The target is a ParB/RepB/Spo0J family partition protein from Bifidobacterium: MSNYQSDQIKLINTSLIDPHPDNPRKQIGDVTDLAASIKANGLLSPLSVVPHGQRYRVIAGHRRLAACKQAGTGAVPCFVLDLDPLQQLEAMVTENCQREQLTTMEEADAIQG

The starting binder is a nanobody: EVQLVESGGGLVQAGDSLRLSCTASGRTSSIIGTAWFRQAPGKEREFVSVISSDEGYTDYADSVRGRFSISADSAKNTVYLQMNSLKPEDTAVYYCAVKLPNKRGKLTRPSAYSHWGQGTQVTVSS

Here is the predicted structure of the unmutated complex.
């Protein structure tokens, strides 16, 4: 289960934020439309990250990170989480499962419609 | 419940320097960034500079880059704007603003900020 309660939300330079190397989903896809939206409106949903040395790793928001970098965004709001490596993997898996479930429900709704 | 007080404005000649201060009080632990905006007569409020509360990120409008420097003293809950090589075009009321986590949008837009000071006048004579 993802924990969005953190010690604080911080503005973090996207240049210090990396995709998580153990992210179970390796496909980011085309982020061109998302990047255009972020360039126009800023990042509206904070990323979830964990510290790693002087840098940060994404737990939730890999597509948004890629879009921010494509848009040339500087700092973005981030939830900074305190998770050990197993908790990080569990959080990424939980986020991916929740997204998969929403997509399936959206497809079912469209078929009914 | 965040209050901001700007100070340090005044009348100076072109080429002079000024340092503005923005001191925050109240529930300051939730502040994640502080910015300066300015508004010249008849113009819209425009972005000048921003600093993240951990001081790891700063940015500047192109018109002031290289002349202005933003910094913070967290022990005093104060953010400074050092303005060097001032020009008549810098004449404006300068406002500090703080960003709380619930405000969204681009850091260069006033809508990204939750609380504003009353402003301090900077006048640069030619």
């Amino acid at each position: 289960m993802s924990n969005y309660q953190s010690d604080q939300i911080k503005l973090i330079n996207t240049s210090l934020i990396d995709p998580h190397p153990d992210n179970p989903r390796k496909q980011i896809g085309d982020v061109t439309d998302l990047a255009a939206s972020i360039k126009a409106n800023g990042l509206l949903s904070p990323l979830s990250v964990v510290p790693h040395g002087q840098r940060y790793r994404v737990i939730a928001g890999h597509r948004r990170l890629a879009a921010c970098k494509q848009a040339g965004t500087g700092a973005v709001p981030c939830f900074v989480l305190d998770l050990d490596p197993l908790q990080q993997l569990e959080a990424m898996v939980t986020e991916n499962c929740q997204r998969e479930q929403l997509t399936t429900m959206e497809e079912a709704d469209a078929i009914q419609g | 419940e965040v209050q901001l007080v700007e100070s340090g404005g005044g009348l100076v000649q072109a080429g002079d320097s000024l340092r503005l201060s923005c001191t925050a009080s109240g529930r300051t632990s939730s502040i994640i960034g502080t910015a300066w905006f300015r508004q010249a007569p008849g113009k819209e409020r425009e972005f000048v500079s921003v600093i993240s509360s951990d001081e790891g990120y700063t940015d500047y409008a192109d018109s002031v880059r290289g002349r202005f420097s933003i910094s913070a003293d967290s022990a005093k809950n104060t953010v400074y704007l050092q303005m060097n090589s001032l020009k008549p075009e810098d004449t404006a009321v300068y406002y500090c603003a703080v960003k709380l986590p619930n405000k969204r949008g681009k850091l260069t837009r006033p809508s990204a900020y939750s609380h504003w000071g009353q402003g301090t006048q900077v006048t640069v004579s030619s």

The site spans target strand residues I9, K10, L11, N13 and A75, helix residues K39 to N41, and loop residues L44 and G74. The binder's CDR1 and CDR2 loops lie against the strands, while CDR3 also reaches the helix and target L44. Below, residues belong to the binder unless marked as the target's. All structures are computer models, and every effect on binding is predicted from them, not measured.

## Candidate 1

What happens when S52Y/R104G enlarges a CDR2 side chain and removes one from CDR3? Computed binding goes down sharply. In the parent sequence, the best design so far, S52 rests against target L11 and R104 against target L44, but the candidate cannot be placed reliably. Crowding at 52 or lost contact at 104 could each be responsible.

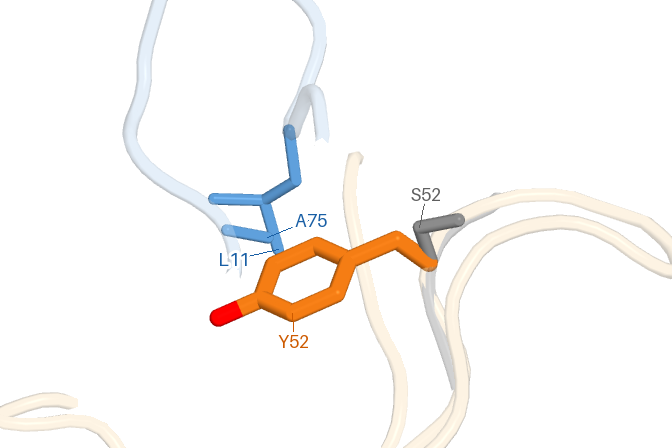
S52Y overlaid on the parent's pose near target L11 and A75, with the old side chain gray, the new one orange and target residues blue. These views use one predicted model apiece and draw its polar contacts as dashes; the description keeps to bonds found in a majority of the models.

## Candidate 2

How does the binder respond to G33A/K106T, in CDR1 and CDR3? Computed binding drops steeply, and no dependable pose emerges. G33 only grazes target L11, whereas K106 hydrogen-bonds to the backbone of target K39 and lies along target A40 and N41. Threonine is probably too short to do the same, though the added methyl at 33 may also matter.

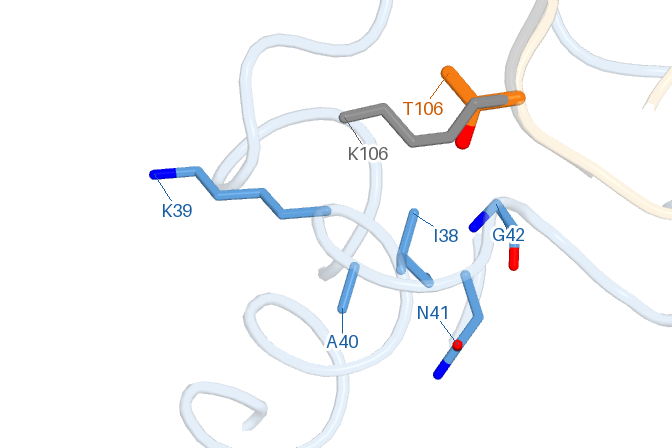
K106T beside target residues I38 to G42.

## Candidate 3

Does a longer acid in CDR2, D54E, make a difference? Computed binding stays about level, so D54 remains. Glutamate keeps the salt bridge to target K10 but gives up aspartate's packing against it, suggesting that the charge pairing matters more than the exact fit.

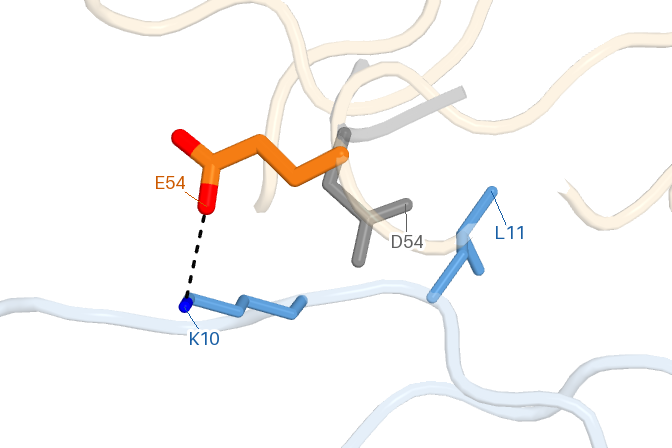
D54E with target K10 and L11.

## Candidate 4

What comes of removing a CDR3 charge with K99L? Computed binding goes up, and the edit enters the parent sequence. Both side chains touch target L11, but leucine plausibly suits that nonpolar neighbor better, since a charged group is costly to shield from water. Elsewhere, R104 gains contact with target P46, while I32 loses contact with target L11.

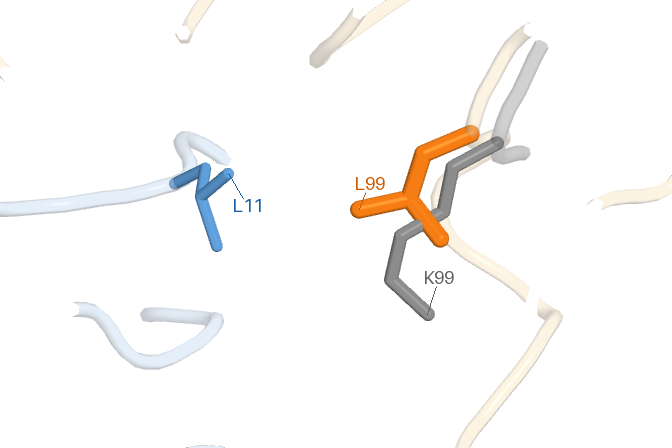
K99L next to target L11.

## Candidate 5

Does S114A, which deletes a hydroxyl late in CDR3, change anything? Computed binding holds steady, and the edit is left behind. Neither serine nor alanine makes lasting contact with the target.

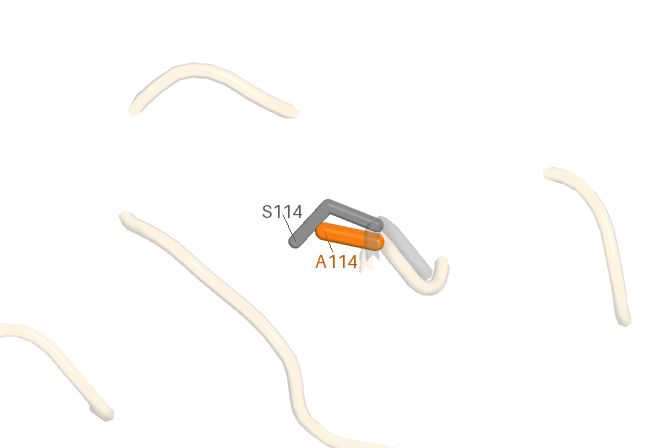
S114A, with no target residue near enough to draw.

## Candidate 6

What if I32V/R104S shortens side chains in both CDR1 and CDR3? Computed binding goes far down, leaving the pose uncertain. In the parent, I32 touches target I9, while R104 lies across target L44 and P46 and hydrogen-bonds to the backbone of that leucine. The smaller residues may leave these nonpolar surfaces uncovered, but their effects cannot be separated.

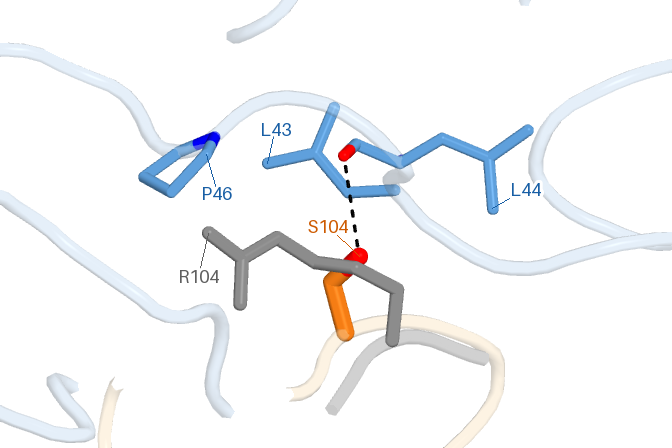
R104S near target L43, L44 and P46.

## Candidate 7

How does an aromatic ring fare in CDR3 with L107F? There is a large fall in computed binding. L107 sits against target L11, and with phenylalanine the binder has no convincing placement. Both residues are hydrophobic, so the likely problem is shape: a broad, rigid ring may not fit where leucine does.

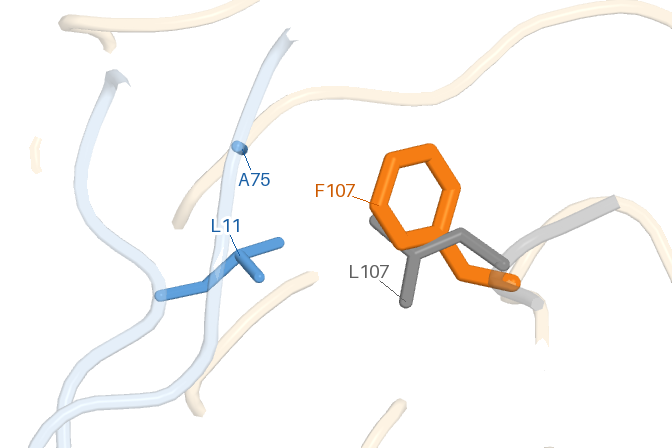
L107F with target L11 and A75.

## Candidate 8

What does trading a charge for a branched hydrocarbon, R104I, do? Computed binding is essentially unchanged, and the parent keeps arginine. Isoleucine loses the hydrogen bond to target L44 but still covers target L44 and P46 and adds target P77. Meanwhile, K106 loses its packing on target A40 and N41. The gains and losses may cancel, and position 104 evidently does not require a charge.

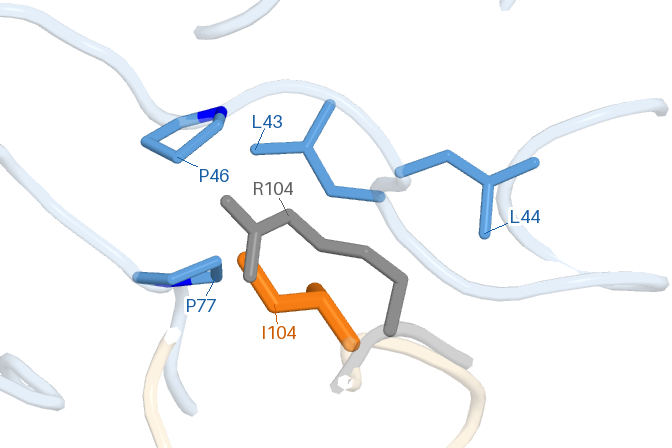
R104I among target L43, L44, P46 and P77.

## Candidate 9

What follows when K106E reverses a charge facing the target helix? Computed binding goes down heavily, with no trustworthy pose. The parent's lysine lies along target A40 and N41 and hydrogen-bonds to the backbone of target K39, while its own backbone bonds to that of target N41. Exposed carbonyls at a helix's end generally favor a positive hydrogen-bond donor, so glutamate is probably repelled.

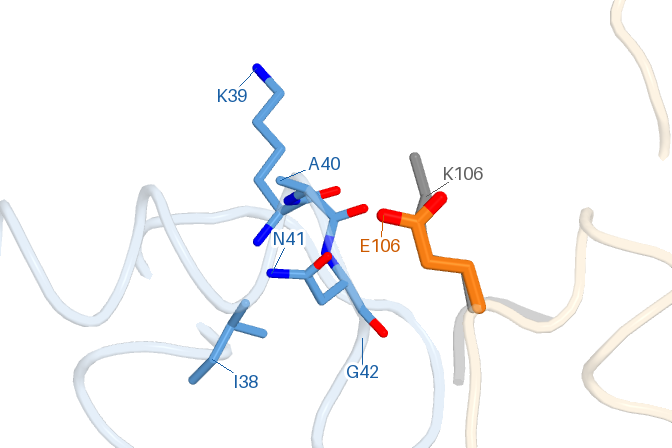
K106E overlaid on the parent's pose beside target I38 to G42.

## Candidate 10

Where does the CDR3 pair L100G/T108N lead? Computed binding barely moves, and neither edit is kept. Neither position steadily touches the target before or after. I32 regains contact with target L11, without evident benefit.

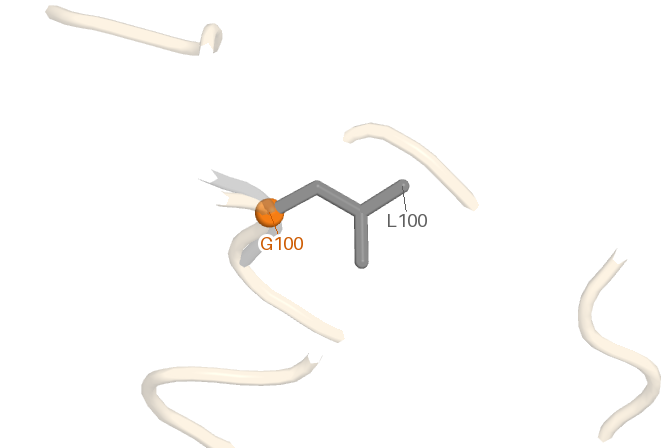
L100G, with no target residue close enough to show.

## Candidate 11

What about replacing adjacent CDR3 charges with K103H/R104Y? Computed binding rises, and both edits carry forward. Position 103 has no stable target contact either way. Tyrosine gives up arginine's hydrogen bond but covers target L44, P46 and now P77, while K106 loses its packing on target A40 and N41.

Aromatic rings often stack well on prolines, which could explain why this candidate gains where isoleucine, touching the same residues, does not. A contribution from H103 remains possible.

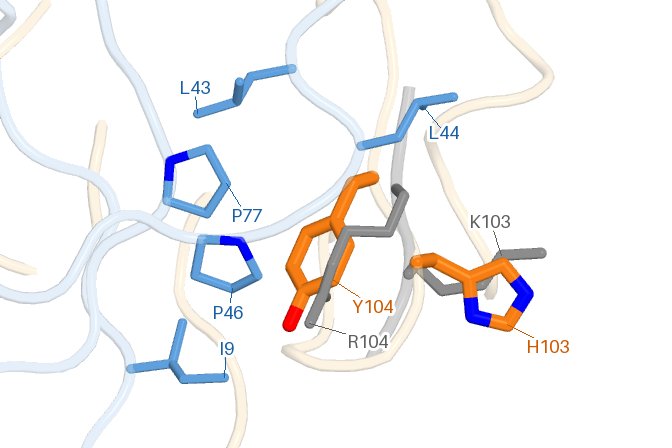
K103H/R104Y with target I9, L43, L44, P46 and P77.

## Candidate 12

Does a larger, nonpolar CDR1 residue, S30L, matter? Computed binding stays much the same, so serine is retained. Neither residue settles against the target, and added hydrophobic surface presumably offers little without a partner.

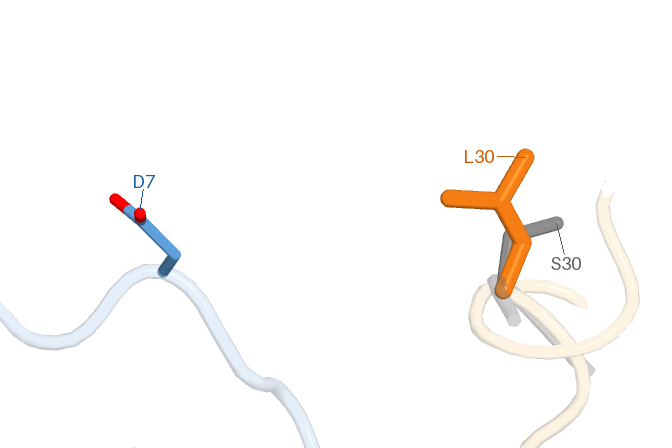
S30L near target D7.

## Candidate 13

What happens when Y57K/Y104N exchanges tyrosines in CDR2 and CDR3? Computed binding plunges, and the binder's position becomes uncertain. In the parent, Y57 rests on target N13, G74 and A75, and Y104 on target L44, P46 and P77. Both patches lose a broad ring, and either loss might account for the fall.

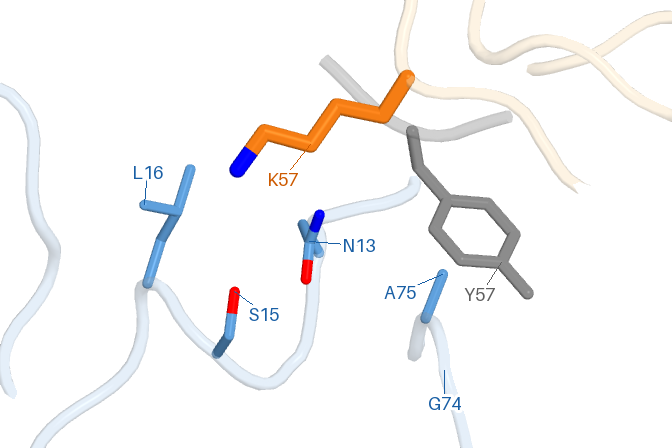
Y57K overlaid on the parent's pose near target N13, S15, L16, G74 and A75.

## Candidate 14

How does L99K/S114G, which restores the original lysine, compare? Computed binding goes down. Position 99 still touches target L11 and position 114 still has no steady partner, so the contacts alone do not explain it. The result agrees with candidate 4 in favoring leucine, although glycine could also loosen CDR3.

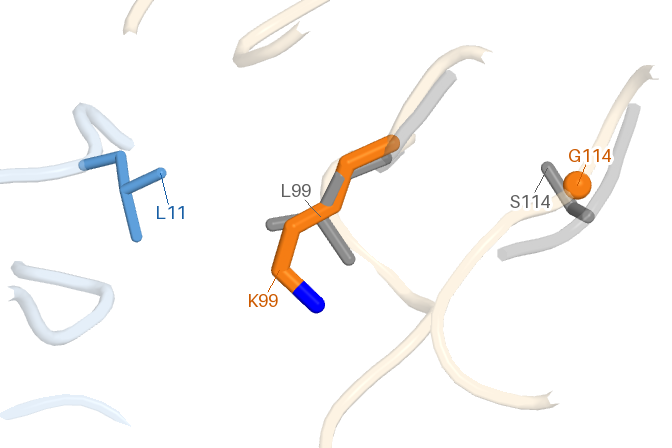
L99K/S114G with target L11.

## Candidate 15

What is the effect of A112T, toward the end of CDR3? Up goes computed binding, and T112 joins the parent sequence. Neither alanine nor threonine holds a target contact, so the interface offers no direct explanation. An influence on the loop's shape is one possibility.

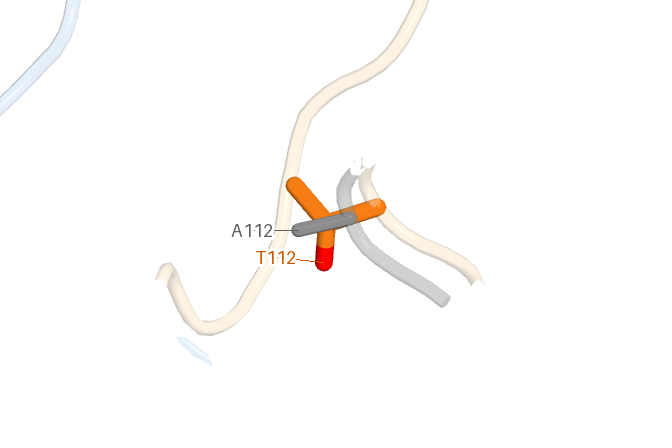
A112T, with no target residue within drawing range.

## Candidate 16

What does Y57D do by putting a small acid in place of the CDR2 ring? It sends computed binding far down. Aspartate touches and hydrogen-bonds to target N13 but no longer reaches target G74 and A75. Neither that bond nor renewed contact between I32 and target L11 appears to repay the loss of tyrosine's broad surface.

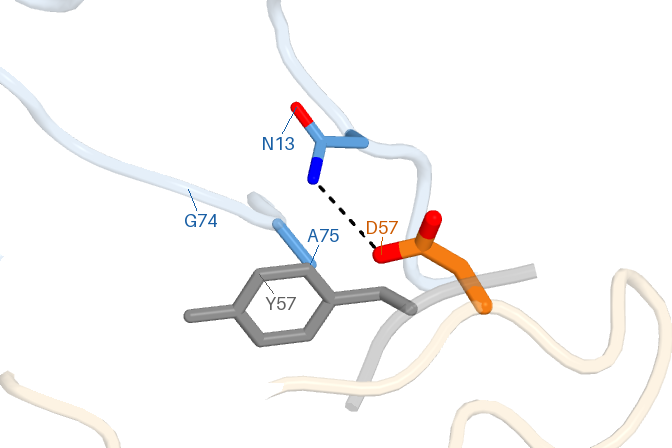
Y57D beside target N13, G74 and A75.

## Candidate 17

And if an acid goes elsewhere in CDR2, with S52D? Computed binding falls a long way. Serine touches only target L11, while aspartate also meets target K10 and hydrogen-bonds to the backbone of target L11. I32 and Y57 gain contact with target L11, and K106 with target N41, although Y57 leaves target G74.

These mostly added contacts do not explain the fall. Partly burying a charge beside a leucine may cost more than they return.

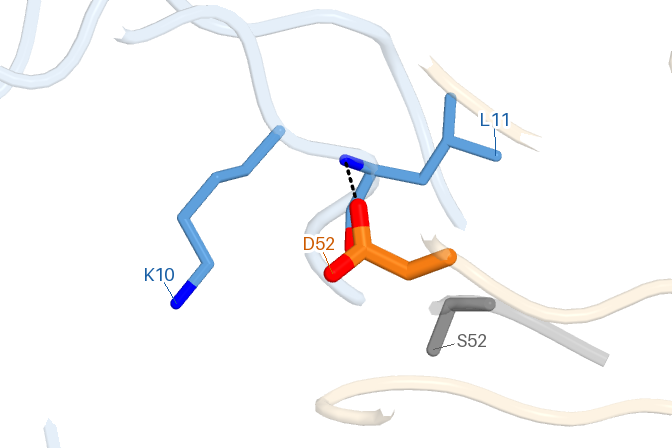
S52D against target K10 and L11.

## Candidate 18

How does added bulk in CDR1 and CDR2, I32F/G56S, play out? Computed binding goes up, and both edits are adopted. Where isoleucine touches only target I9, phenylalanine spreads over target I9, K10, L11 and P77. Position 56 loses glycine's backbone hydrogen bond to target N13, and serine merely brushes target L11. K106 also recovers its packing on target A40 and N41. The ring's fuller coverage of the nonpolar strand surface is the likelier cause, but neither edit is tested alone.

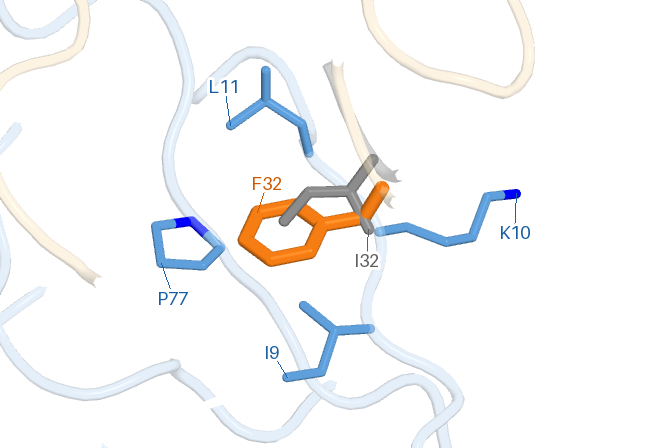
I32F with target I9, K10, L11 and P77.

## Candidate 19

What results when S56F/Y104Q adds a ring to CDR2 and takes one from CDR3? Computed binding goes down sharply, and no reliable pose is found. In the parent, S56 hardly reaches target L11, while Y104 covers target I9, L44, P46 and P77. Glutamine may be too polar to replace that ring, or phenylalanine may crowd the CDR2 turn.

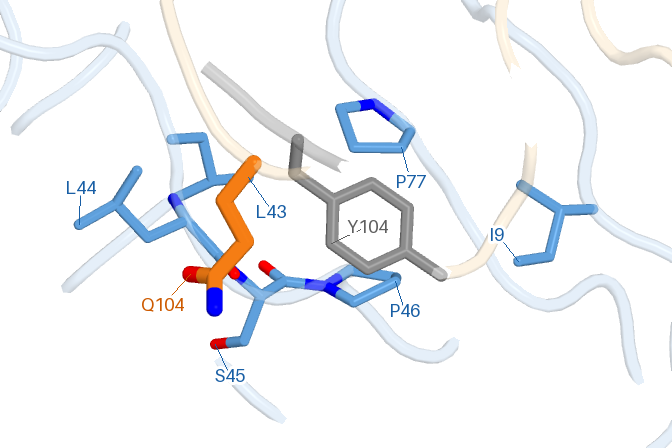
Y104Q overlaid on the parent's pose near target I9, L43 to P46, and P77.

## The resulting design

The best design is candidate 18, carrying I32F/G56S/K99L/K103H/R104Y/A112T: EVQLVESGGGLVQAGDSLRLSCTASGRTSSIFGTAWFRQAPGKEREFVSVISSDESYTDYADSVRGRFSISADSAKNTVYLQMNSLKPEDTAVYYCAVLLPNHYGKLTRPSTYSHWGQGTQVTVSS

Its computed binding is far above that of the start, and its interface is modelled with confidence.

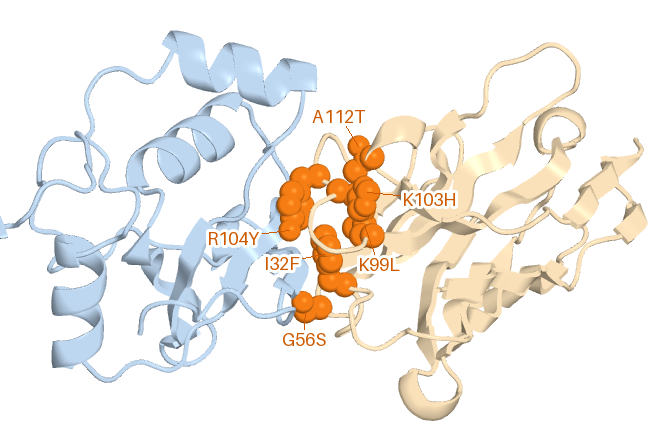
The final complex, with the target pale blue, the binder pale orange and side chains that differ from the start as orange spheres.

## What the target favors

The predictions favor broad nonpolar coverage of target I9, L11, L44, P46 and P77. Aromatic F32 and Y104 supply much of it, though each arrives alongside another edit, while P101 meets target I9 and L107 meets target L11. Leucine is preferred to lysine at 99, and threonine to alanine at 112, the latter for no visible reason.

Around this center, the models favor a small, neutral residue at 52, an acid at 54 for target K10, and tyrosine at 57 over target N13, G74 and A75. At the helix, K106 and R109 hydrogen-bond to the backbone of target K39 and A40, respectively. P101 and R109 are never varied, so their importance is untested.

The predictions argue against acids at 52, 57 or 106 and against phenylalanine at 107. Glycine, serine, asparagine and glutamine at 104 also look unfavorable, although each appears only in a paired edit. A new hydrogen bond is not expected to help binding here if it comes at the price of burying a charge or giving up broad packing.